Student: The target's only tryptophan sits on a helix at the binding site. The protein is an AsnC family transcriptional regulator from Rhodobacter: MRCVFVQFRCQPGKTYAVADAIYDREVVSELYSTSGDFDLMAKVYVPEEEDVGHWLNQNLFDIEGISRTLTTMTFKAF

The starting nanobody, numbered sequentially, is: QVQLQESGGGLVQAGGSLRLSCAASGIISRFDILAWYRQTPGKQRERIAIILPNRLAYYVDSVKGRFTISRDDAKNTMYLQMNSLIPEDTAVYYCNLLDTRGFDDKEFWGRGTQVTVSS

Predicted complex (target, then binder):
């Protein structure tokens, strides 16, 4: 499994609905509300067999109310 | 602390089927990723199947179409249905649980169960 972090910017008034939908997908281990340019941050595990971008599009990014995302790939945990 | 225990291994003829079970001593949660590995002598453990909390499953090519991983979180159990077995499937099979919460992932292993496929 590859660990990636995904930040979500949500449409105005949609953050809680988007968070509930993300949580219900059952592919996210941790989900936080954040300050700054993004509203939510998720810890996501992607199978090594999959293209990360394609997998995220199929499993998370189809959720209504997301305006933009930022995916951060990880290489090593210290 | 989670302890895992495999069952259902044994000797089977080529072309036969087995179902492996893995019981967890604790709760399998919606944040746990479950997997089956196998190991032949002198080789590294190979992850052959993985199942996510939403029940999406992924397989290595050598078992696709023959093996099916499943999970029953209400019973704290996962399964591996093994069909169309071939002698190359002979190995020790291990269940694995990855607890993905927190900053450090916790991984738990079963003791293993032997599967032997005779020709």
């Amino acid at each position: 499994m590859r660990c990636v972090f995904v930040q979500f910017r949500c449409q105005p008034g949609k953050t809680y609905a988007v968070a509930d939908a993300i949580y219900d997908r059952e592919v996210v281990s941790e989900l936080y509300s954040t300050s700054g340019d993004f509203d939510l941050m998720a810890k996501v595990y992607v199978p090594e067999e999959e293209d990360v971008g394609h997998w995220l599009n199929q499993n998370l990014f189809d959720i209504e109310g997301i305006s933009r995302t930022l995916t951060t790939m990880t290489f090593k945990a210290f | 602390q989670v302890q895992l225990q495999e069952s259902g291994g044994g000797l089977v003829q080529a072309g036969g089927s087995l179902r492996l079970s893995c019981a967890a001593s604790g709760i399998i949660s919606r944040f746990d990723i479950l997997a089956w590995y196998r190991q032949t002598p002198g080789k590294q453990r190979e992850r052959i199947a993985i199942i996510l909390p939403n029940r999406l499953a992924y397989y290595v090519d050598s078992v696709k179409g023959r093996f099916t991983i499943s999970r029953d979180d209400a019973k704290n159990t996962m399964y591996l249905q093994m069909n169309s077995l071939i002698p190359e499937d002979t190995a020790v099979y291990y269940c694995n649980l990855l607890d993905t919460r927190g900053f450090d992932d916790k991984e738990f292993w079963g003791r293993g169960t032997q599967v032997t496929v005779s020709s």

Tutor: Structures and effects here are computed by comparing predicted interfaces, not measured. Each round mutates the template, the best design so far.

Student: First comes L to M at position 98 in CDR3, where leucine grazes target Y45. Keep or toss?

Tutor: Toss; predicted binding worsens. No reliable pose emerges, so contacts can't say why.

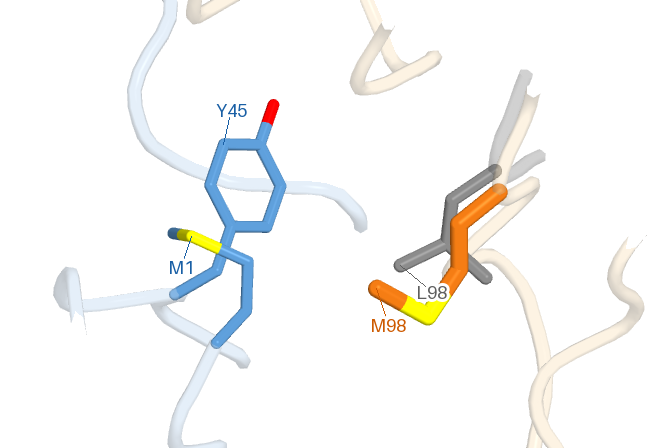
L to M at position 98 near target M1 and Y45, with the old side chain gray, the new orange and the target's residues blue. These views use one predicted model apiece and draw its polar contacts as dashes; the description keeps to bonds found in a majority of the models.

Student: In CDR2, Y58 packs against target P47 and E50 and hydrogen-bonds to that tryptophan, W55. How's binding affected by Y to F at position 58?

Tutor: Negatively, in the prediction, and the pose is uncertain. Phenylalanine lacks the hydroxyl that probably bonds to W55.

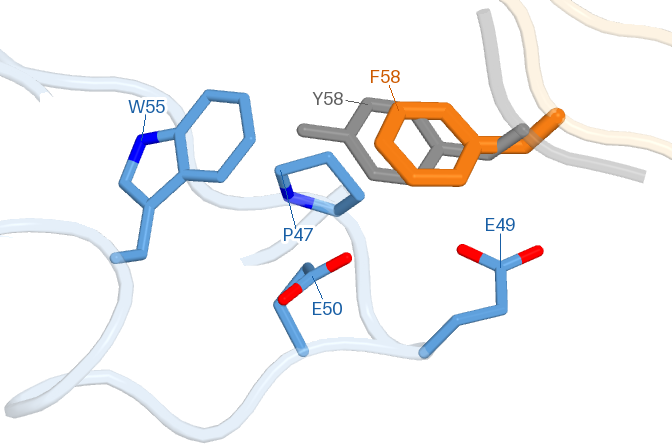
Y to F at position 58 near target P47, E49, E50 and W55.

Student: In CDR3, T100 rests on target Y45 and its backbone bonds to S29 and K43. Does T to P at position 100 retain less affinity?

Tutor: Yes, less is predicted, with no dependable pose. Proline has neither a backbone NH nor a hydroxyl, so it may pair poorly with these strands.

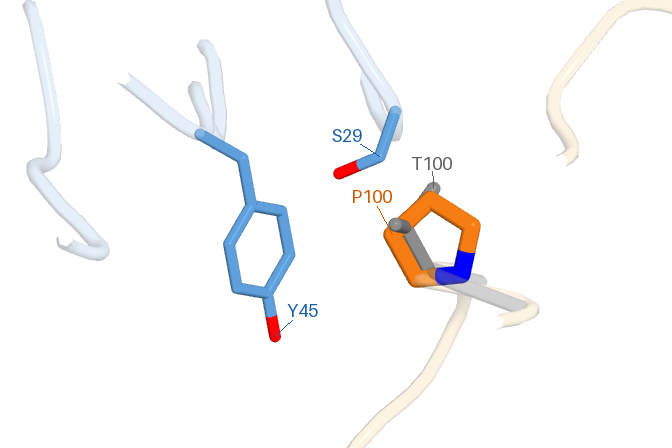
T to P at position 100 near target S29 and Y45.

Student: In CDR1, F31 lies against target Y23 and S29. Keep or toss F to W at position 31?

Tutor: Toss; modelled binding weakens and the pose is unclear. The larger ring may not fit.

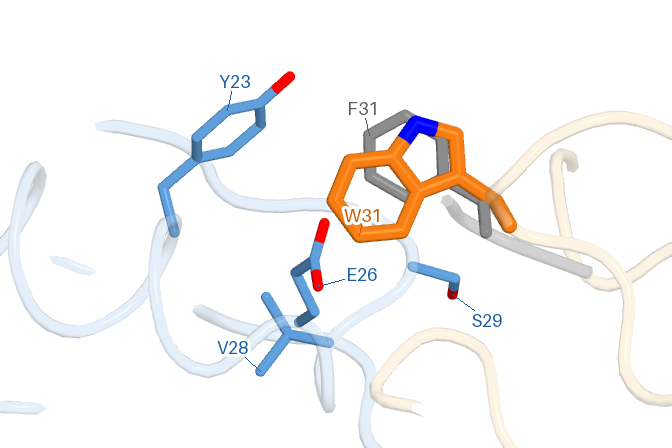
F to W at position 31 near target Y23, E26, V28 and S29.

Student: At those same spots by target Y23 and Y45, how's binding affected by F to R at position 31 with L to I at position 98?

Tutor: Negatively, by prediction. The pose is unreliable, and neither mutation can be blamed alone.

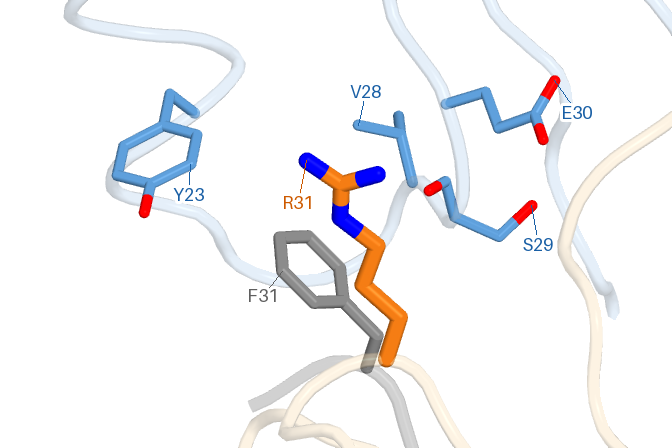
F to R at position 31 near target Y23, V28, S29 and E30.

Student: In CDR2, N54 bonds to target R25's backbone and packs against E26, while L56 grazes N59. Does N to S at position 54 with L to Q at position 56 retain less affinity?

Tutor: No, it's predicted to hold more, and becomes the template. S54 still touches E26, now adding a backbone-to-backbone bond, and Q56 hydrogen-bonds to N59. Polar side chains plausibly suit this polar edge, though the credit can't be divided.

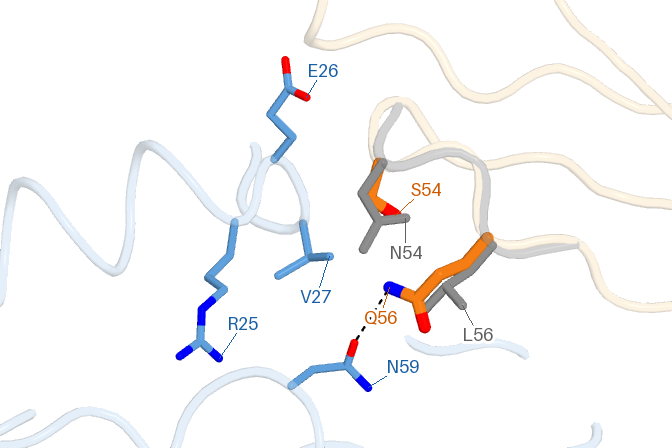
N to S at position 54 and L to Q at position 56 near target R25, E26, V27 and N59.

Student: Next are F to T at position 31, L to M at position 98 and D to G at position 104. F31 touches target Y23 and S29, L98 now packs against Y45, and D104 in CDR3 has no steady partner. Keep or toss?

Tutor: Keep all three; predicted binding improves. T31 retains S29, M98 reaches both M1 and Y45, and G104 brushes Y45 and A77, though binder D105 loses its salt bridge to K43. Methionine alone hurt earlier, so its value may depend on its surroundings.

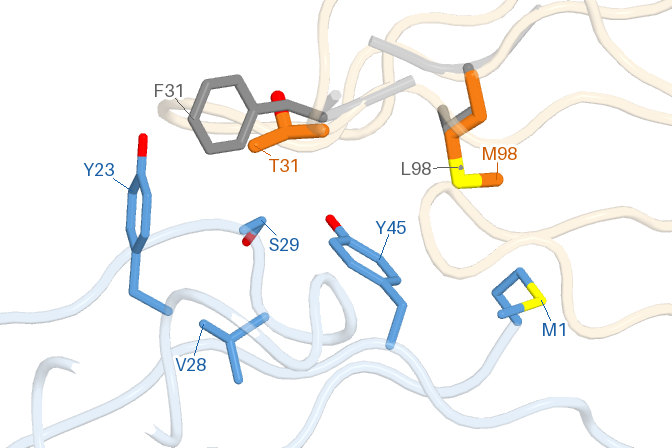
F to T at position 31 and L to M at position 98 near target M1, Y23, V28, S29 and Y45.

Student: With those residues meeting target N59, M1, Y45 and A77, how's binding affected by Q to L at position 56, M to L at position 98 and G to I at position 104?

Tutor: Very negatively, the prediction says, leaving no trustworthy pose. Losing the N59 bond or crowding the loop could contribute, but neither is isolated.

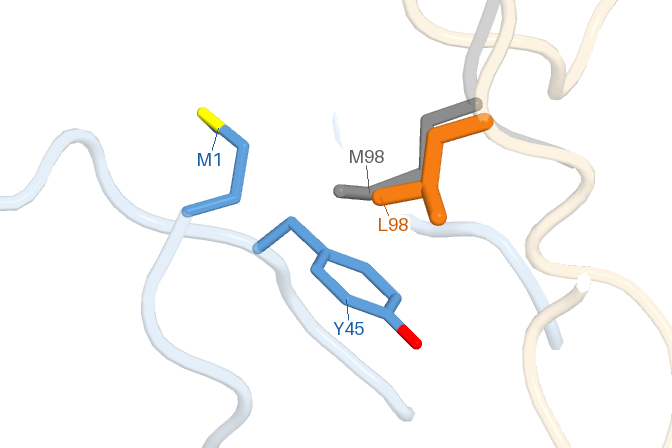
M to L at position 98 near target M1 and Y45.

Student: Binder S54 sits against target E26, bonded backbone to backbone. Does S to K at position 54 retain less affinity?

Tutor: Yes, far less is expected, and the pose is unresolved. Despite the nearby acid, lysine may be too long here.

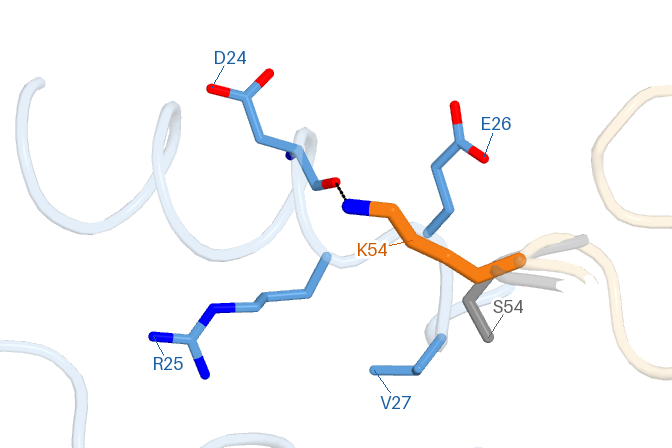
S to K at position 54 near target D24, R25, E26 and V27.

Student: In CDR2, L52 makes only glancing contact with target M1 and W55. Keep or toss L to Y at position 52?

Tutor: Keep; computed binding improves, giving a new template. Y52 packs against V27, P47 and W55 and hydrogen-bonds to Y45's backbone. Binder I50 also gains contact with P47, Y58 packs against W55, and T100 gains a bond to S29. The ring probably fills a hydrophobic hollow while its hydroxyl anchors it.

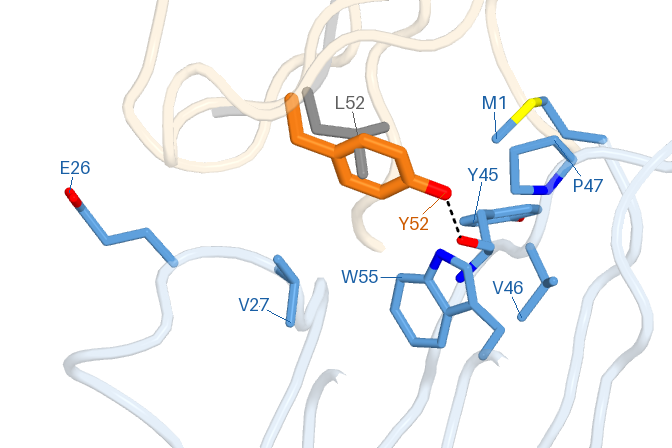
L to Y at position 52 near target M1, E26, V27, Y45, V46, P47 and W55.

Student: In CDR3, R101 bonds to target S29's backbone and leans on E30. How's binding affected by R to P at position 101?

Tutor: Very negatively, as modelled. Proline hardly reaches E30. Binder T100 packs against S29 and D105 regains K43, but T100's backbone bond to K43 and I50's contact with P47 disappear. Proline likely both removes arginine's contacts and distorts the loop.

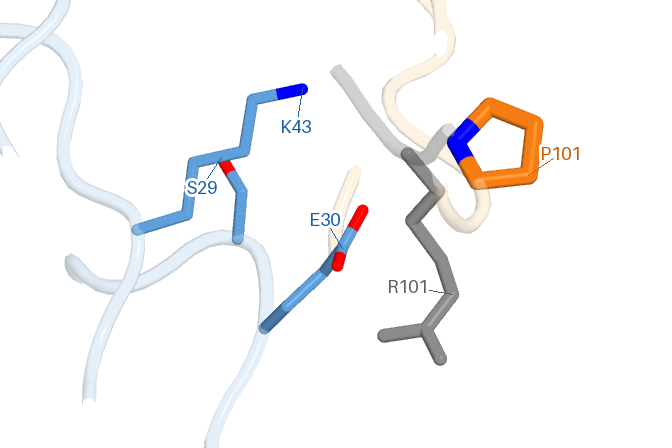
R to P at position 101 near target S29, E30 and K43.

Student: Binder T100 bonds to target S29 and K43 and rests on Y45. Does T to I at position 100 retain less affinity?

Tutor: Yes, much less is predicted, without a credible pose. Isoleucine is branched like threonine but bulkier and nonpolar, so a small hydrogen-bonding residue seems preferred.

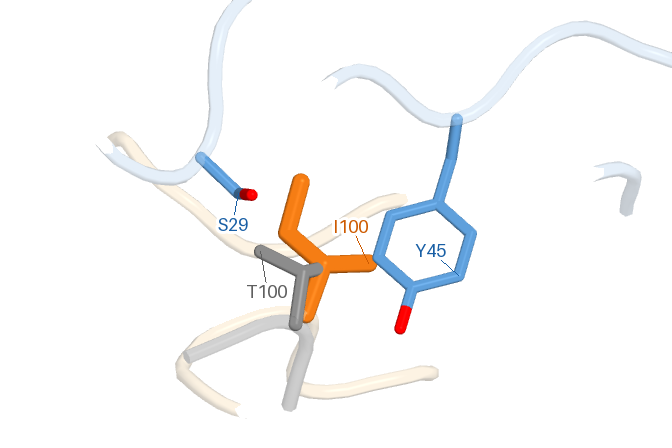
T to I at position 100 near target S29 and Y45.

Student: Back at binder R101, against target S29 and E30: keep or toss R to S at position 101?

Tutor: Toss; predicted binding worsens, though less than with proline. Serine only skims both partners, while binder R30 gains a bond to Y23's backbone. Arginine's reach probably matters.

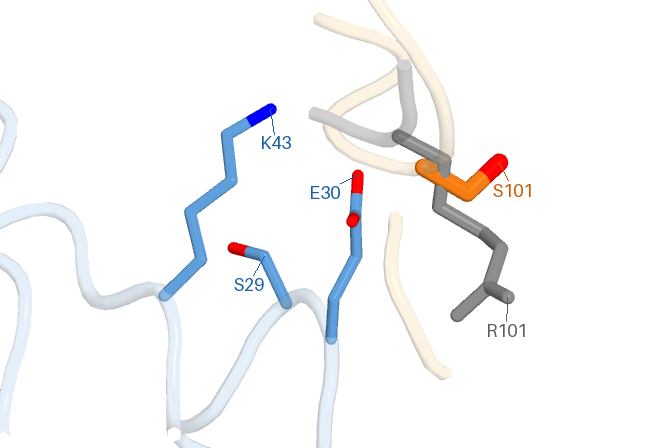
R to S at position 101 near target S29, E30 and K43.

Student: Binder Y58 covers target P47, E50 and W55, and bonds to W55. How's binding affected by Y to A at position 58?

Tutor: Very negatively, in the prediction. Alanine just brushes E49. Binder Q56 picks up bonds to E50 and W55, but I50 leaves P47, and the salt bridges from R30 to E26 and framework R47 to E49 break. The tyrosine seems to steady the wider interface.

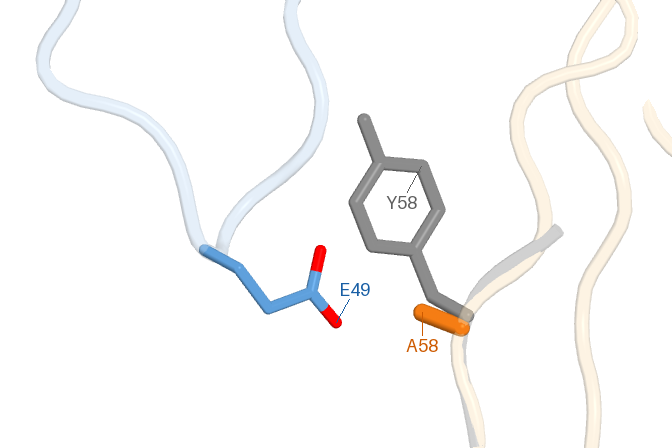
Y to A at position 58 near target E49, with the old binder overlaid on the new pose.

Student: In CDR1, R30 packs against and bonds to target Y23, besides its E26 salt bridge. D105 packs against and bonds to Y45, and Y58 covers P47, E50 and W55. Does R to Y at position 30, with Y to H at position 58 and D to V at position 105, retain less affinity?

Tutor: Yes, far less is predicted. Y30 only packs against E26, H58 against P47 and E49, and V105 against M1 and Y45. Binder Y52 shifts toward M1, losing V27 and its backbone bond to Y45, though Q56 bonds to E50 and W55. Trading polar bonds for packing may be costly, but no single culprit is identifiable.

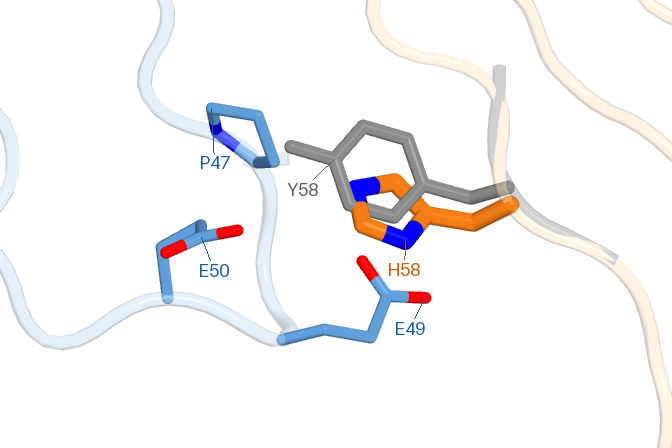
Y to H at position 58 near target P47, E49 and E50, with the old binder overlaid on the new pose.

Student: Binder D105 has that bond and packing with target Y45. Keep or toss D to N at position 105?

Tutor: Either; predicted binding is about the same, and the template stays. Asparagine retains only the packing, suggesting the charge and bond add little.

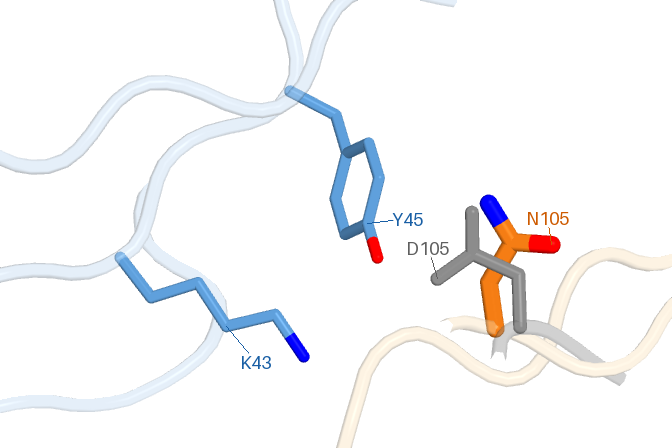
D to N at position 105 near target K43 and Y45.

Student: With binder Y58 against target P47, E50 and W55, how's binding affected by Y to L at position 58?

Tutor: Negatively, as computed. Leucine holds P47 and E50 but misses W55, and binder Y52 loses P47. Hydrophobic bulk apparently replaces only part of tyrosine's role.

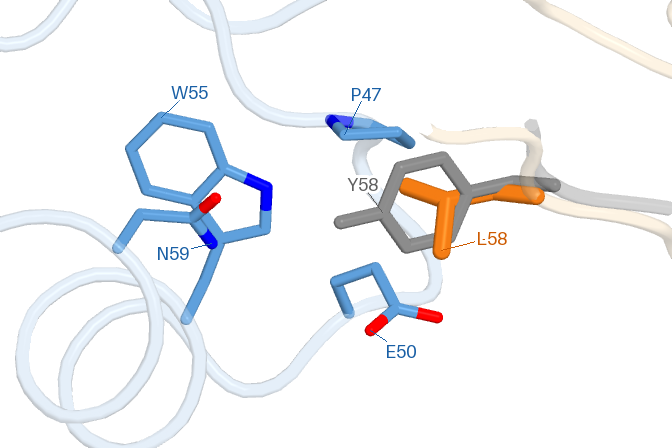
Y to L at position 58 near target P47, E50, W55 and N59.

Student: Which design comes out best?

Tutor: The template carrying T31, Y52, S54, Q56, M98 and G104. It is predicted to bind far better than the start, with a confidently modelled interface: QVQLQESGGGLVQAGGSLRLSCAASGIISRTDILAWYRQTPGKQRERIAIIYPSRQAYYVDSVKGRFTISRDDAKNTMYLQMNSLIPEDTAVYYCNLMDTRGFGDKEFWGRGTQVTVSS

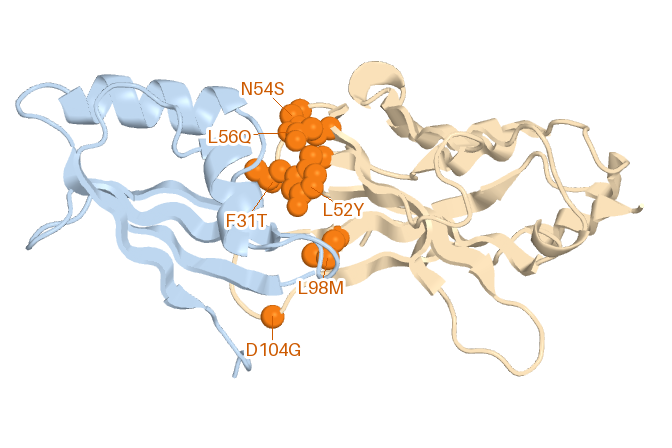
The final complex, with the target pale blue, the binder pale orange and side chains that differ from the start as orange spheres.

Student: So what does this target want?

Tutor: The predictions favor tyrosines at binder positions 52 and 58, packing around target P47 and W55 with hydroxyls available for bonding. Along the target's strands, they favor a small polar T100 and a long R101. The binder's R30 and R47 meet the acidic loops, while position 105 tolerates a neutral amide. T31, S54, Q56, M98 and G104 are favored only as members of their groups. The predictions argue against proline at 100 or 101, isoleucine at 100, serine at 101, tryptophan at 31, lysine at 54 and giving up the tyrosine at 58.